Client: What surface of the target, an M28 family peptidase from Bacteroidota, does this nanobody cover?

Target: MKANKESLFQHVKFLTSIYPYRNYKNIESLNKAACYIENEFKKTGLPTSRQQWEAKENIYANIIASYQPEKTNRFIIGAHYDVYKEQPGADDNASSVAGLLELARMLTEHGDKLTYGIDFISFCLEEPPF

Starting nanobody: QVQLQESGGGLVQAGGSLTLSCAVSGLTSGNNLVGWFRQAPGKEREFVAAIILSNGRPYYTDSVKGRFTISRDNAKNTVFLQMNSLKPEDTAVYYCAATRFEFVIQLTGRDEYDYWGQGTQVTVSS

In silico complex, binder last:
């Protein structure tokens, strides 16, 4: 099972091209990234959901795709999609999100029945809780 | 430094309810997982429930699904385990545990958790 280099590149390119930078202040940019990640998870056919919360009048989200959702013994594999300050975030977040998306695709295509489940979660974490 | 303190344990009759609390301090920002484990006499410590602090997503072992609810307060300083329809088999010392993970974690693995409370006894009588 091998990662698709072109898919990885396209994910990083999309995320790093979002302007303004996808930090905690730029909600529309965060939403654009979240929608992209959600759509990519949905393309795998995995059950995909959002976990939303409000902070200082803004709504933030984690994007979750679940492999074998019925299994209670589960792994979490996560990567955050927000960036620190004003930067494209290719190395810090976008590449990890690309890896997360590709792992979900590869696992689903392989179709292995595992004794455990996996939640692929892309987090919004650069915003401190307070 | 990270500190966890459980409270709310006690004696309850079968079919009854208890709420456990875990006061959490010293966690840094990031992917924080807080869980409840339990240890019955002569048994290994086993996973009960866990919650991702940032978003409140809960996870449960099969034997407590539908009976137990894990939650957090808005300030993310306290994690609760509401235990309903208690059975004698639920009798154990309940431990709060926490860890920060970067990319991957097996949420049910006790060795994955870096920080532990001292435990609180729950006893369910017949």
């Amino acid at each position: 099972m091998k990662a698709n280099k072109e898919s990885l590149f396209q994910h990083v390119k999309f995320l790093t091209s979002i302007y303004p930078y996808r930090n905690y202040k730029n909600i529309e940019s965060l939403n654009k990234a979240a929608c992209y990640i959600e759509n990519e998870f949905k393309k795998t056919g995995l059950p995909t959901s959002r976990q939303q919360w409000e902070a200082k009048e803004n709504i933030y989200a984690n994007i979750i795709a679940s492999y074998q959702p019925e299994k209670t013994n589960r792994f979490i594999i996560g990567a955050h999609y927000d960036v620190y300050k004003e930067q494209p975030g290719a190395d810090d977040n976008a590449s990890s999100v690309a890896g997360l998306l590709e792992l979900a695709r590869m696992l689903t295509e392989h179709g292995d029945k595992l004794t455990y489940g996996i939640d692929f979660i892309s987090f919004c974490l650069e915003e401190p809780p307070f | 430094q990270v500190q966890l303190q459980e409270s709310g344990g006690g004696l309850v009759q079968a079919g009854g309810s208890l709420t456990l609390s875990c006061a959490v301090s010293g966690l840094t920002s990031g992917n924080n997982l807080v869980g409840w484990f339990r240890q019955a006499p002569g048994k290994e410590r086993e996973f009960v429930a866990a919650i991702i602090l940032s978003n409140g997503r809960p996870y449960y072992t099969d034997s407590v699904k539908g009976r137990f609810t894990i939650s957090r307060d808005n300030a993310k300083n306290t994690v609760f385990l509401q235990m309903n329809s208690l059975k004698p088999e639920d009798t154990a010392v309940y431990y709060c545990a926490a860890t920060r993970f970067e990319f991957v974690i097996q949420l049910t693995g006790r060795d994955e958790y870096d920080y532990w409370g001292q435990g609180t006894q729950v006893t369910v009588s017949s």

Consultant: It covers a largely hydrophobic patch of beta strands and an adjoining loop. The binder's CDR3 pairs backbone to backbone with target Arg74, Ile76 and Gly78, while CDR2 reaches across target Gln51, Asp119 and Phe123. Numbering is sequential along each chain, not by an antibody scheme. All structures and outcomes here are computed predictions about the interface, not measurements.

Client: What does Phe101Ser in CDR3 do?

Consultant: It is predicted to be very harmful. Phe101 rests against target Ile76 and Phe123, and with serine no reliable binding pose emerges. A small polar side chain probably cannot replace the ring's cover of that hydrophobic pair.

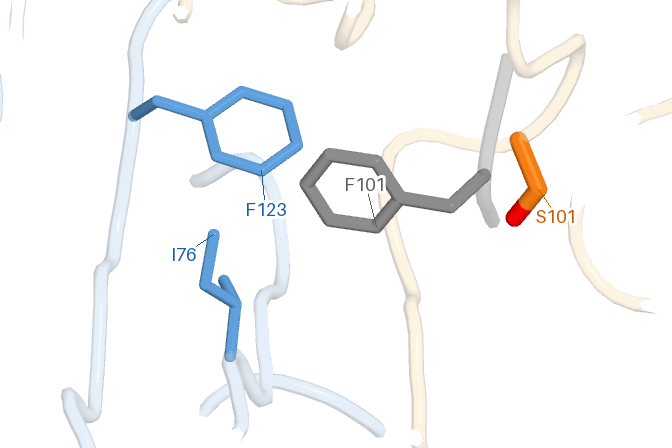
Phe101Ser, with the old side chain gray, the new one orange, and target Ile76 and Phe123 blue. Throughout, dashed lines are the polar contacts of just the one model drawn; the text goes by what most predictions agree on, which may be fewer bonds.

Client: And Arg100Lys, next door?

Consultant: It is predicted to be harmless, but brings no gain and is not kept. Neither side chain makes lasting contact with the target.

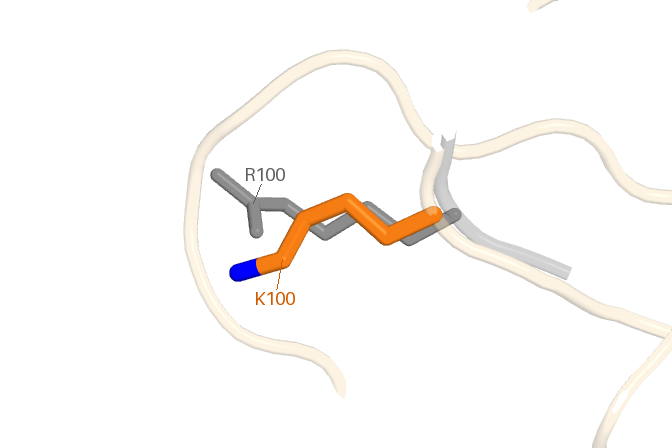
Arg100Lys, with no target residue near enough to draw.

Client: How does Leu107Val in CDR3 fare?

Consultant: The modelled interface improves, making this the best design so far. Like leucine, valine forms a backbone hydrogen bond with target Arg74 and lies against Arg74 and Ile76. The contacts don't explain the gain, though valine's preference for strand conformations may contribute.

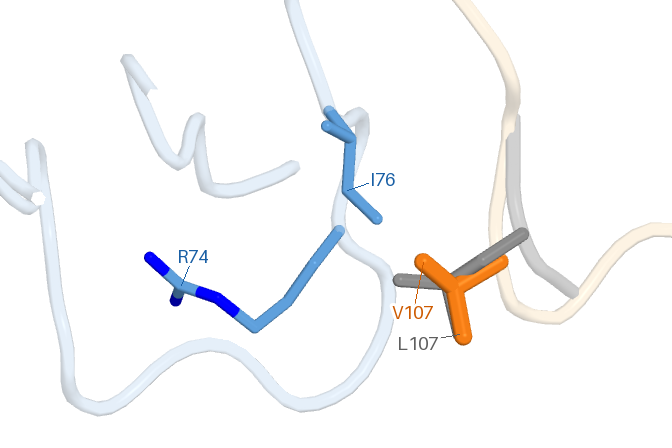
Leu107Val beside target Arg74 and Ile76.

Client: Building on that, what about Ile105Trp + Val107Ser?

Consultant: This candidate is expected to be a much weaker binder. Both original residues pair with the target strand and touch its Ile76, whereas the variant has no dependable pose. Tryptophan may be too bulky or serine too polar, but their effects can't be separated.

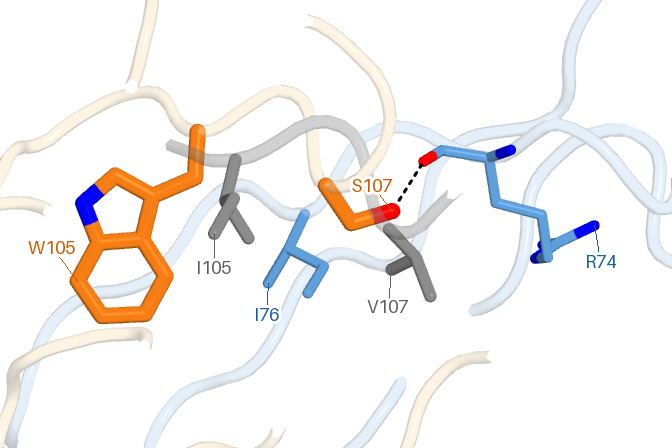
Ile105Trp + Val107Ser with target Arg74 and Ile76.

Client: What happens with Phe101Tyr?

Consultant: It is predicted to weaken binding. Tyrosine keeps target Phe123 but loses Ile76, as does binder Ile105. New contacts, from binder Leu33 to target Ile76 and binder Phe103 to target Ile77 and Gly78, don't compensate. The added hydroxyl may displace the ring from its hydrophobic seat.

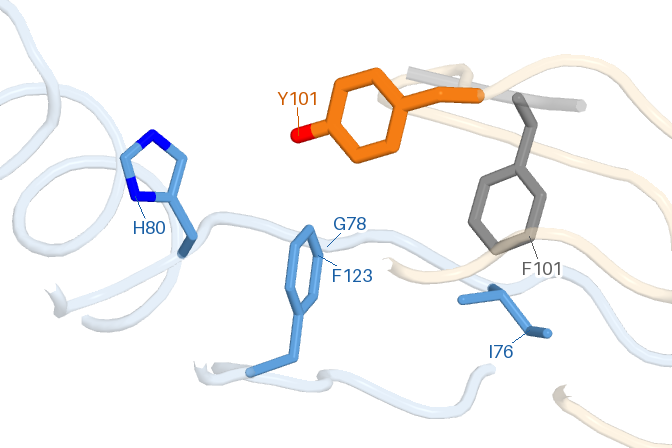
Phe101Tyr among target Ile76, Gly78, His80 and Phe123.

Client: And Ile105Met in CDR3?

Consultant: The modelled interface deteriorates. Methionine retains the backbone bond to target Ile76 but no longer packs against it, suggesting that branched isoleucine fits better. Binder Asn55 and Tyr59 also lose packing against target Asn62 and Asp119, respectively, and binder Arg57 nears the like-charged target Arg74.

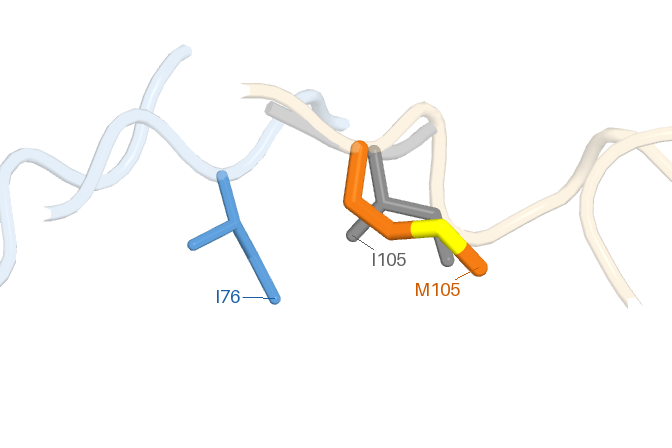
Ile105Met next to target Ile76.

Client: What about Ile52Leu in CDR2?

Consultant: The modelled interface is about as good as before, so isoleucine stays. Contact shifts from target Ile76 to Phe123, apparently an even exchange of hydrophobic partners.

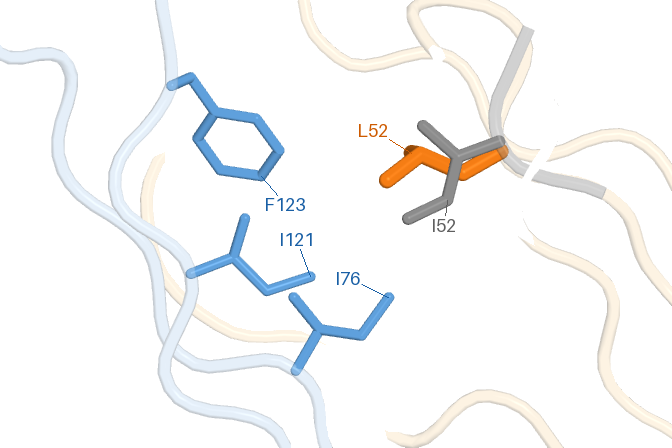
Ile52Leu with target Ile76, Ile121 and Phe123.

Client: How about Phe103Thr in CDR3?

Consultant: It is predicted to be harmless, though it is not adopted. Both residues bond to target Gly78 through the backbone, which seems not to require a ring.

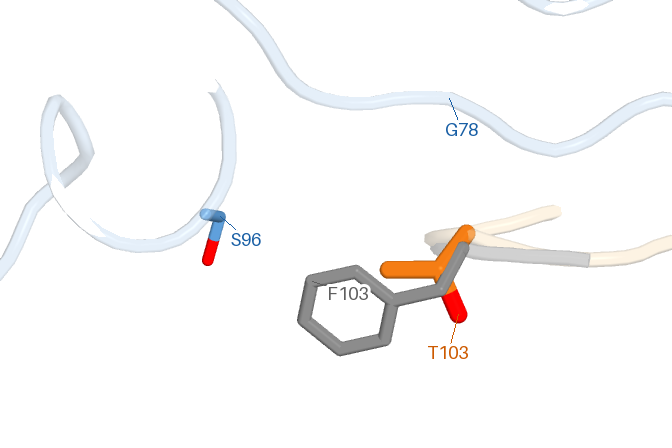
Phe103Thr near target Gly78 and Ser96.

Client: What comes of Phe101Arg + Ile105Tyr?

Consultant: The pair is predicted to diminish binding sharply. Both original side chains lean on target Ile76, and the candidate has no credible pose. A charge on the hydrophobic patch, a large ring in the paired strand, or both could be responsible.

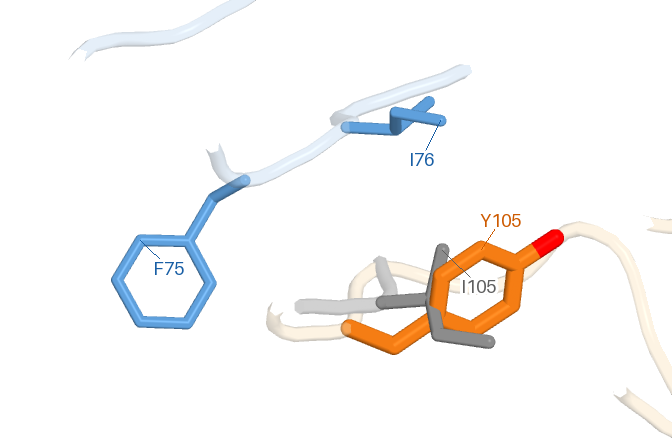
The Ile105Tyr mutation of this pair, with target Phe75 and Ile76.

Client: And Asn31Asp + Arg57Ser, in CDR1 and CDR2?

Consultant: The modelled interface deteriorates greatly. Asp31 still touches target Phe123. Arg57, however, has a salt bridge to target Asp119, a hydrogen bond to Ser66 and packing against Ile64, while serine only grazes Gln51 and Ile64. Binder Tyr59 also loses its packing against Asp119. Losing arginine is a plausible cause, but the new charge at 31 may contribute.

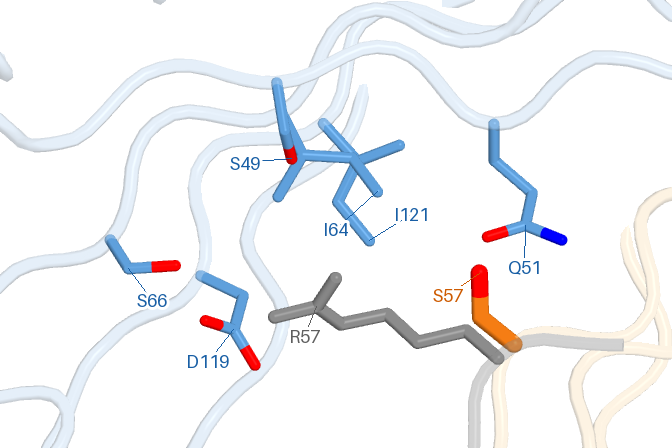
The Arg57Ser mutation of this pair, with target Gln51, Ile64, Ser66 and Asp119.

Client: What does Tyr59Phe in CDR2 do?

Consultant: It is predicted to be very harmful. The ring still lies against target Arg74 and Ile76, but both the hydrogen bond and the packing with Asp119 disappear, and binder Arg57 comes close to the positive Arg74. Since only a hydroxyl is removed, its bond to the carboxylate appears important.

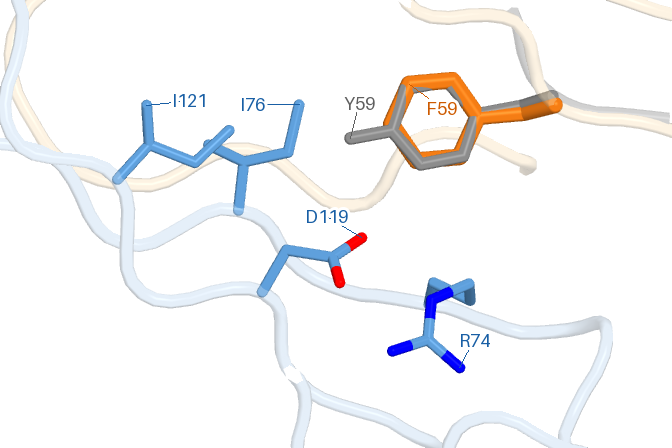
Tyr59Phe with target Arg74, Ile76, Asp119 and Ile121.

Client: What about Ile52Tyr + Tyr59Val?

Consultant: A far weaker binder is expected, and no trustworthy pose is found. Valine presumably can't reach target Asp119 as Tyr59 does, and tyrosine at 52 may crowd target Ile76, where isoleucine fits. Neither mutation is tested alone.

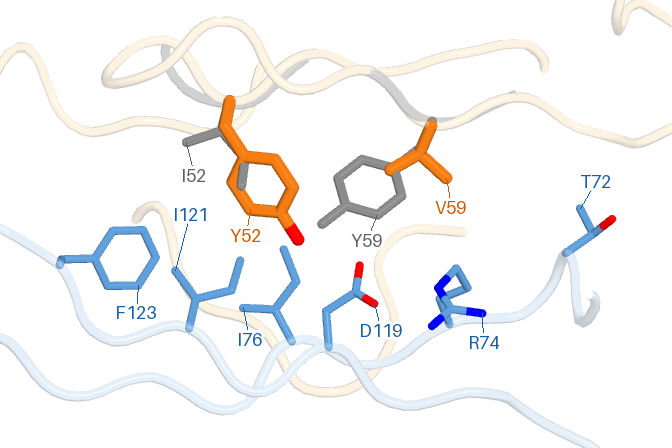
Ile52Tyr + Tyr59Val laid onto the earlier design's pose, near target Arg74, Ile76, Asp119 and Phe123.

Client: And Tyr59Lys?

Consultant: It is predicted to weaken binding severely, again leaving the pose uncertain. Lysine could in principle pair with target Asp119, but it lacks the ring that covers Arg74 and Ile76, and Arg74 may repel it.

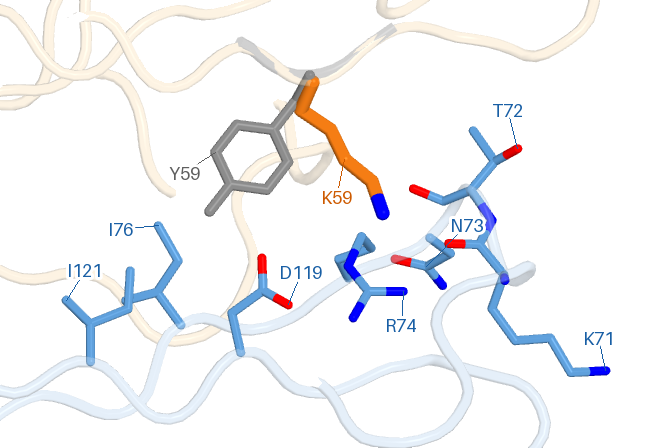
Tyr59Lys laid onto the earlier design's pose, near target Arg74, Ile76 and Asp119.

Client: How does Asn55Ile + Thr108Asn, in CDR2 and CDR3, fare?

Consultant: It is predicted to boost binding, and both mutations join Val107 in the best design so far. Ile55 hydrogen-bonds to target Gln51 through its backbone and trades asparagine's contacts with Trp53 and Asn62 for Phe123. Asn108, like threonine, touches and hydrogen-bonds to target Asn73. Meanwhile binder Phe101 loses Phe123, and binder Gln106 loses its bond to Asn73. Hydrophobic packing at 55 may help, but neither mutation can be credited alone.

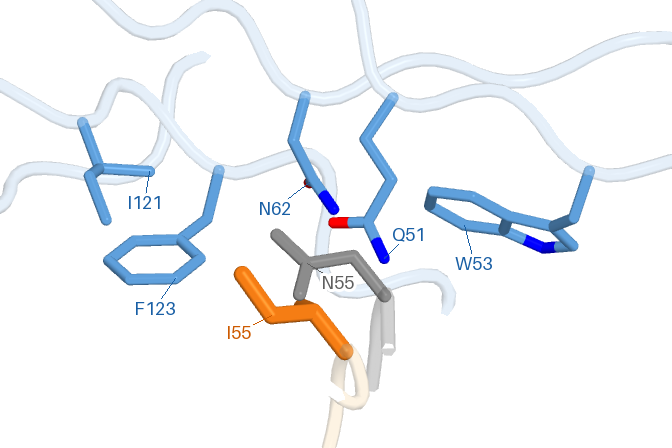
The Asn55Ile mutation of this pair, with target Gln51, Trp53, Asn62 and Phe123.

Client: What does Val104Ile in CDR3 do?

Consultant: Predicted binding is essentially unchanged, so valine stays. Isoleucine keeps target Ile77 and also reaches Phe75, to no evident benefit.

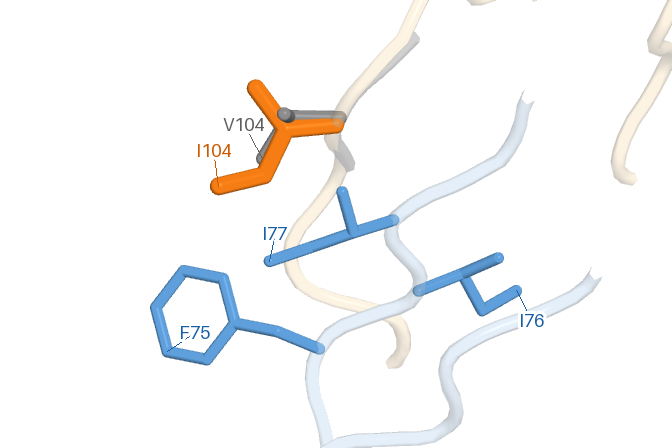
Val104Ile alongside target Phe75, Ile76 and Ile77.

Client: And Phe103Tyr?

Consultant: It is predicted to be harmless, and is not carried forward. The backbone bond to target Gly78 persists, as with threonine, again suggesting a tolerant position.

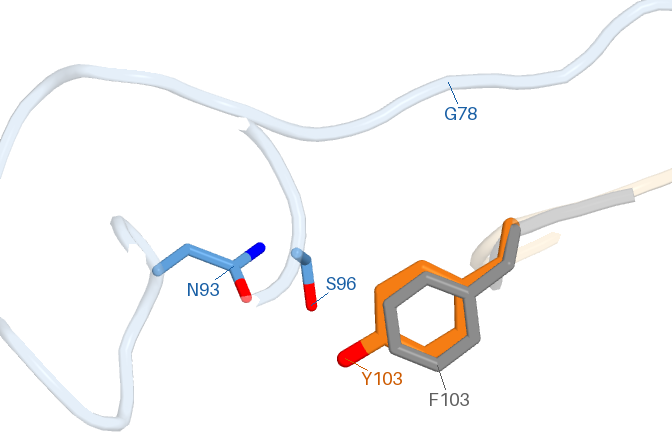
Phe103Tyr near target Gly78, Asn93 and Ser96.

Client: What about Gln106His in CDR3?

Consultant: This mutation is predicted to strengthen binding and is kept. Histidine preserves the packing against target Phe75 and restores a hydrogen bond to Asn73, a dual role that may suit its polar ring. Binder Asn108 shifts its hydrogen bonding from Asn73 to the backbone of target Thr72 and Arg74, and binder Arg57 regains a bond to target Ser66.

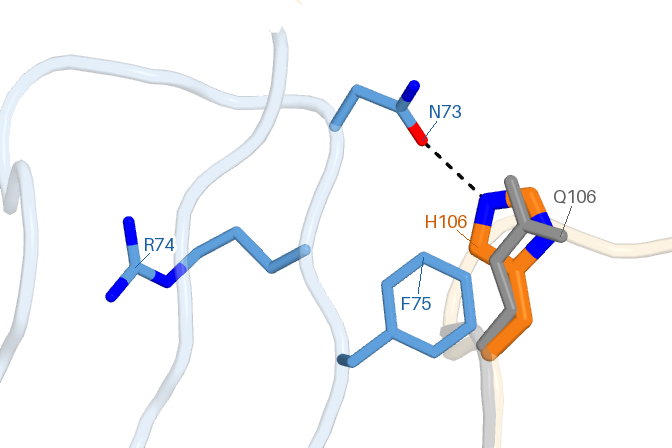
Gln106His with target Asn73, Arg74 and Phe75.

Client: Which design is best overall?

Consultant: The one carrying Asn55Ile + Gln106His + Leu107Val + Thr108Asn. Its interface is confidently predicted, and it is expected to be a much stronger binder than the starting nanobody.

Final design: QVQLQESGGGLVQAGGSLTLSCAVSGLTSGNNLVGWFRQAPGKEREFVAAIILSIGRPYYTDSVKGRFTISRDNAKNTVFLQMNSLKPEDTAVYYCAATRFEFVIHVNGRDEYDYWGQGTQVTVSS

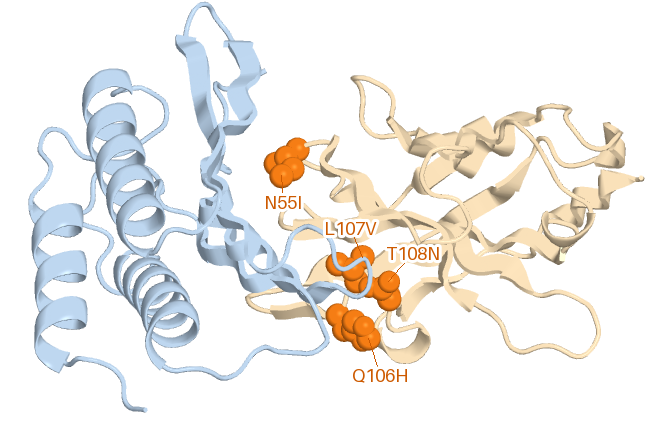
The final complex, with the target pale blue, the binder pale orange and the side chains that differ from the start as orange spheres.

Client: So what does this target want from a binder?

Consultant: The predictions favor a CDR3 that pairs with the target strand from Arg74 to Gly78 and surrounds Ile76 with well-fitted hydrophobic side chains: phenylalanine at binder position 101, isoleucine at 105 and valine at 107. In CDR2 they favor Tyr59, hydroxyl included, and probably Arg57, both engaging target Asp119. Histidine at 106 suits target Asn73 and Phe75, while binder Ile55 and Asn108 are supported only as a pair.

Binder positions 52, 100 and 104 tolerate the conservative swaps tried, and 103 accepts threonine or tyrosine. The predictions argue against replacing Tyr59, adding polarity at 101, or putting longer or bulkier side chains at 105.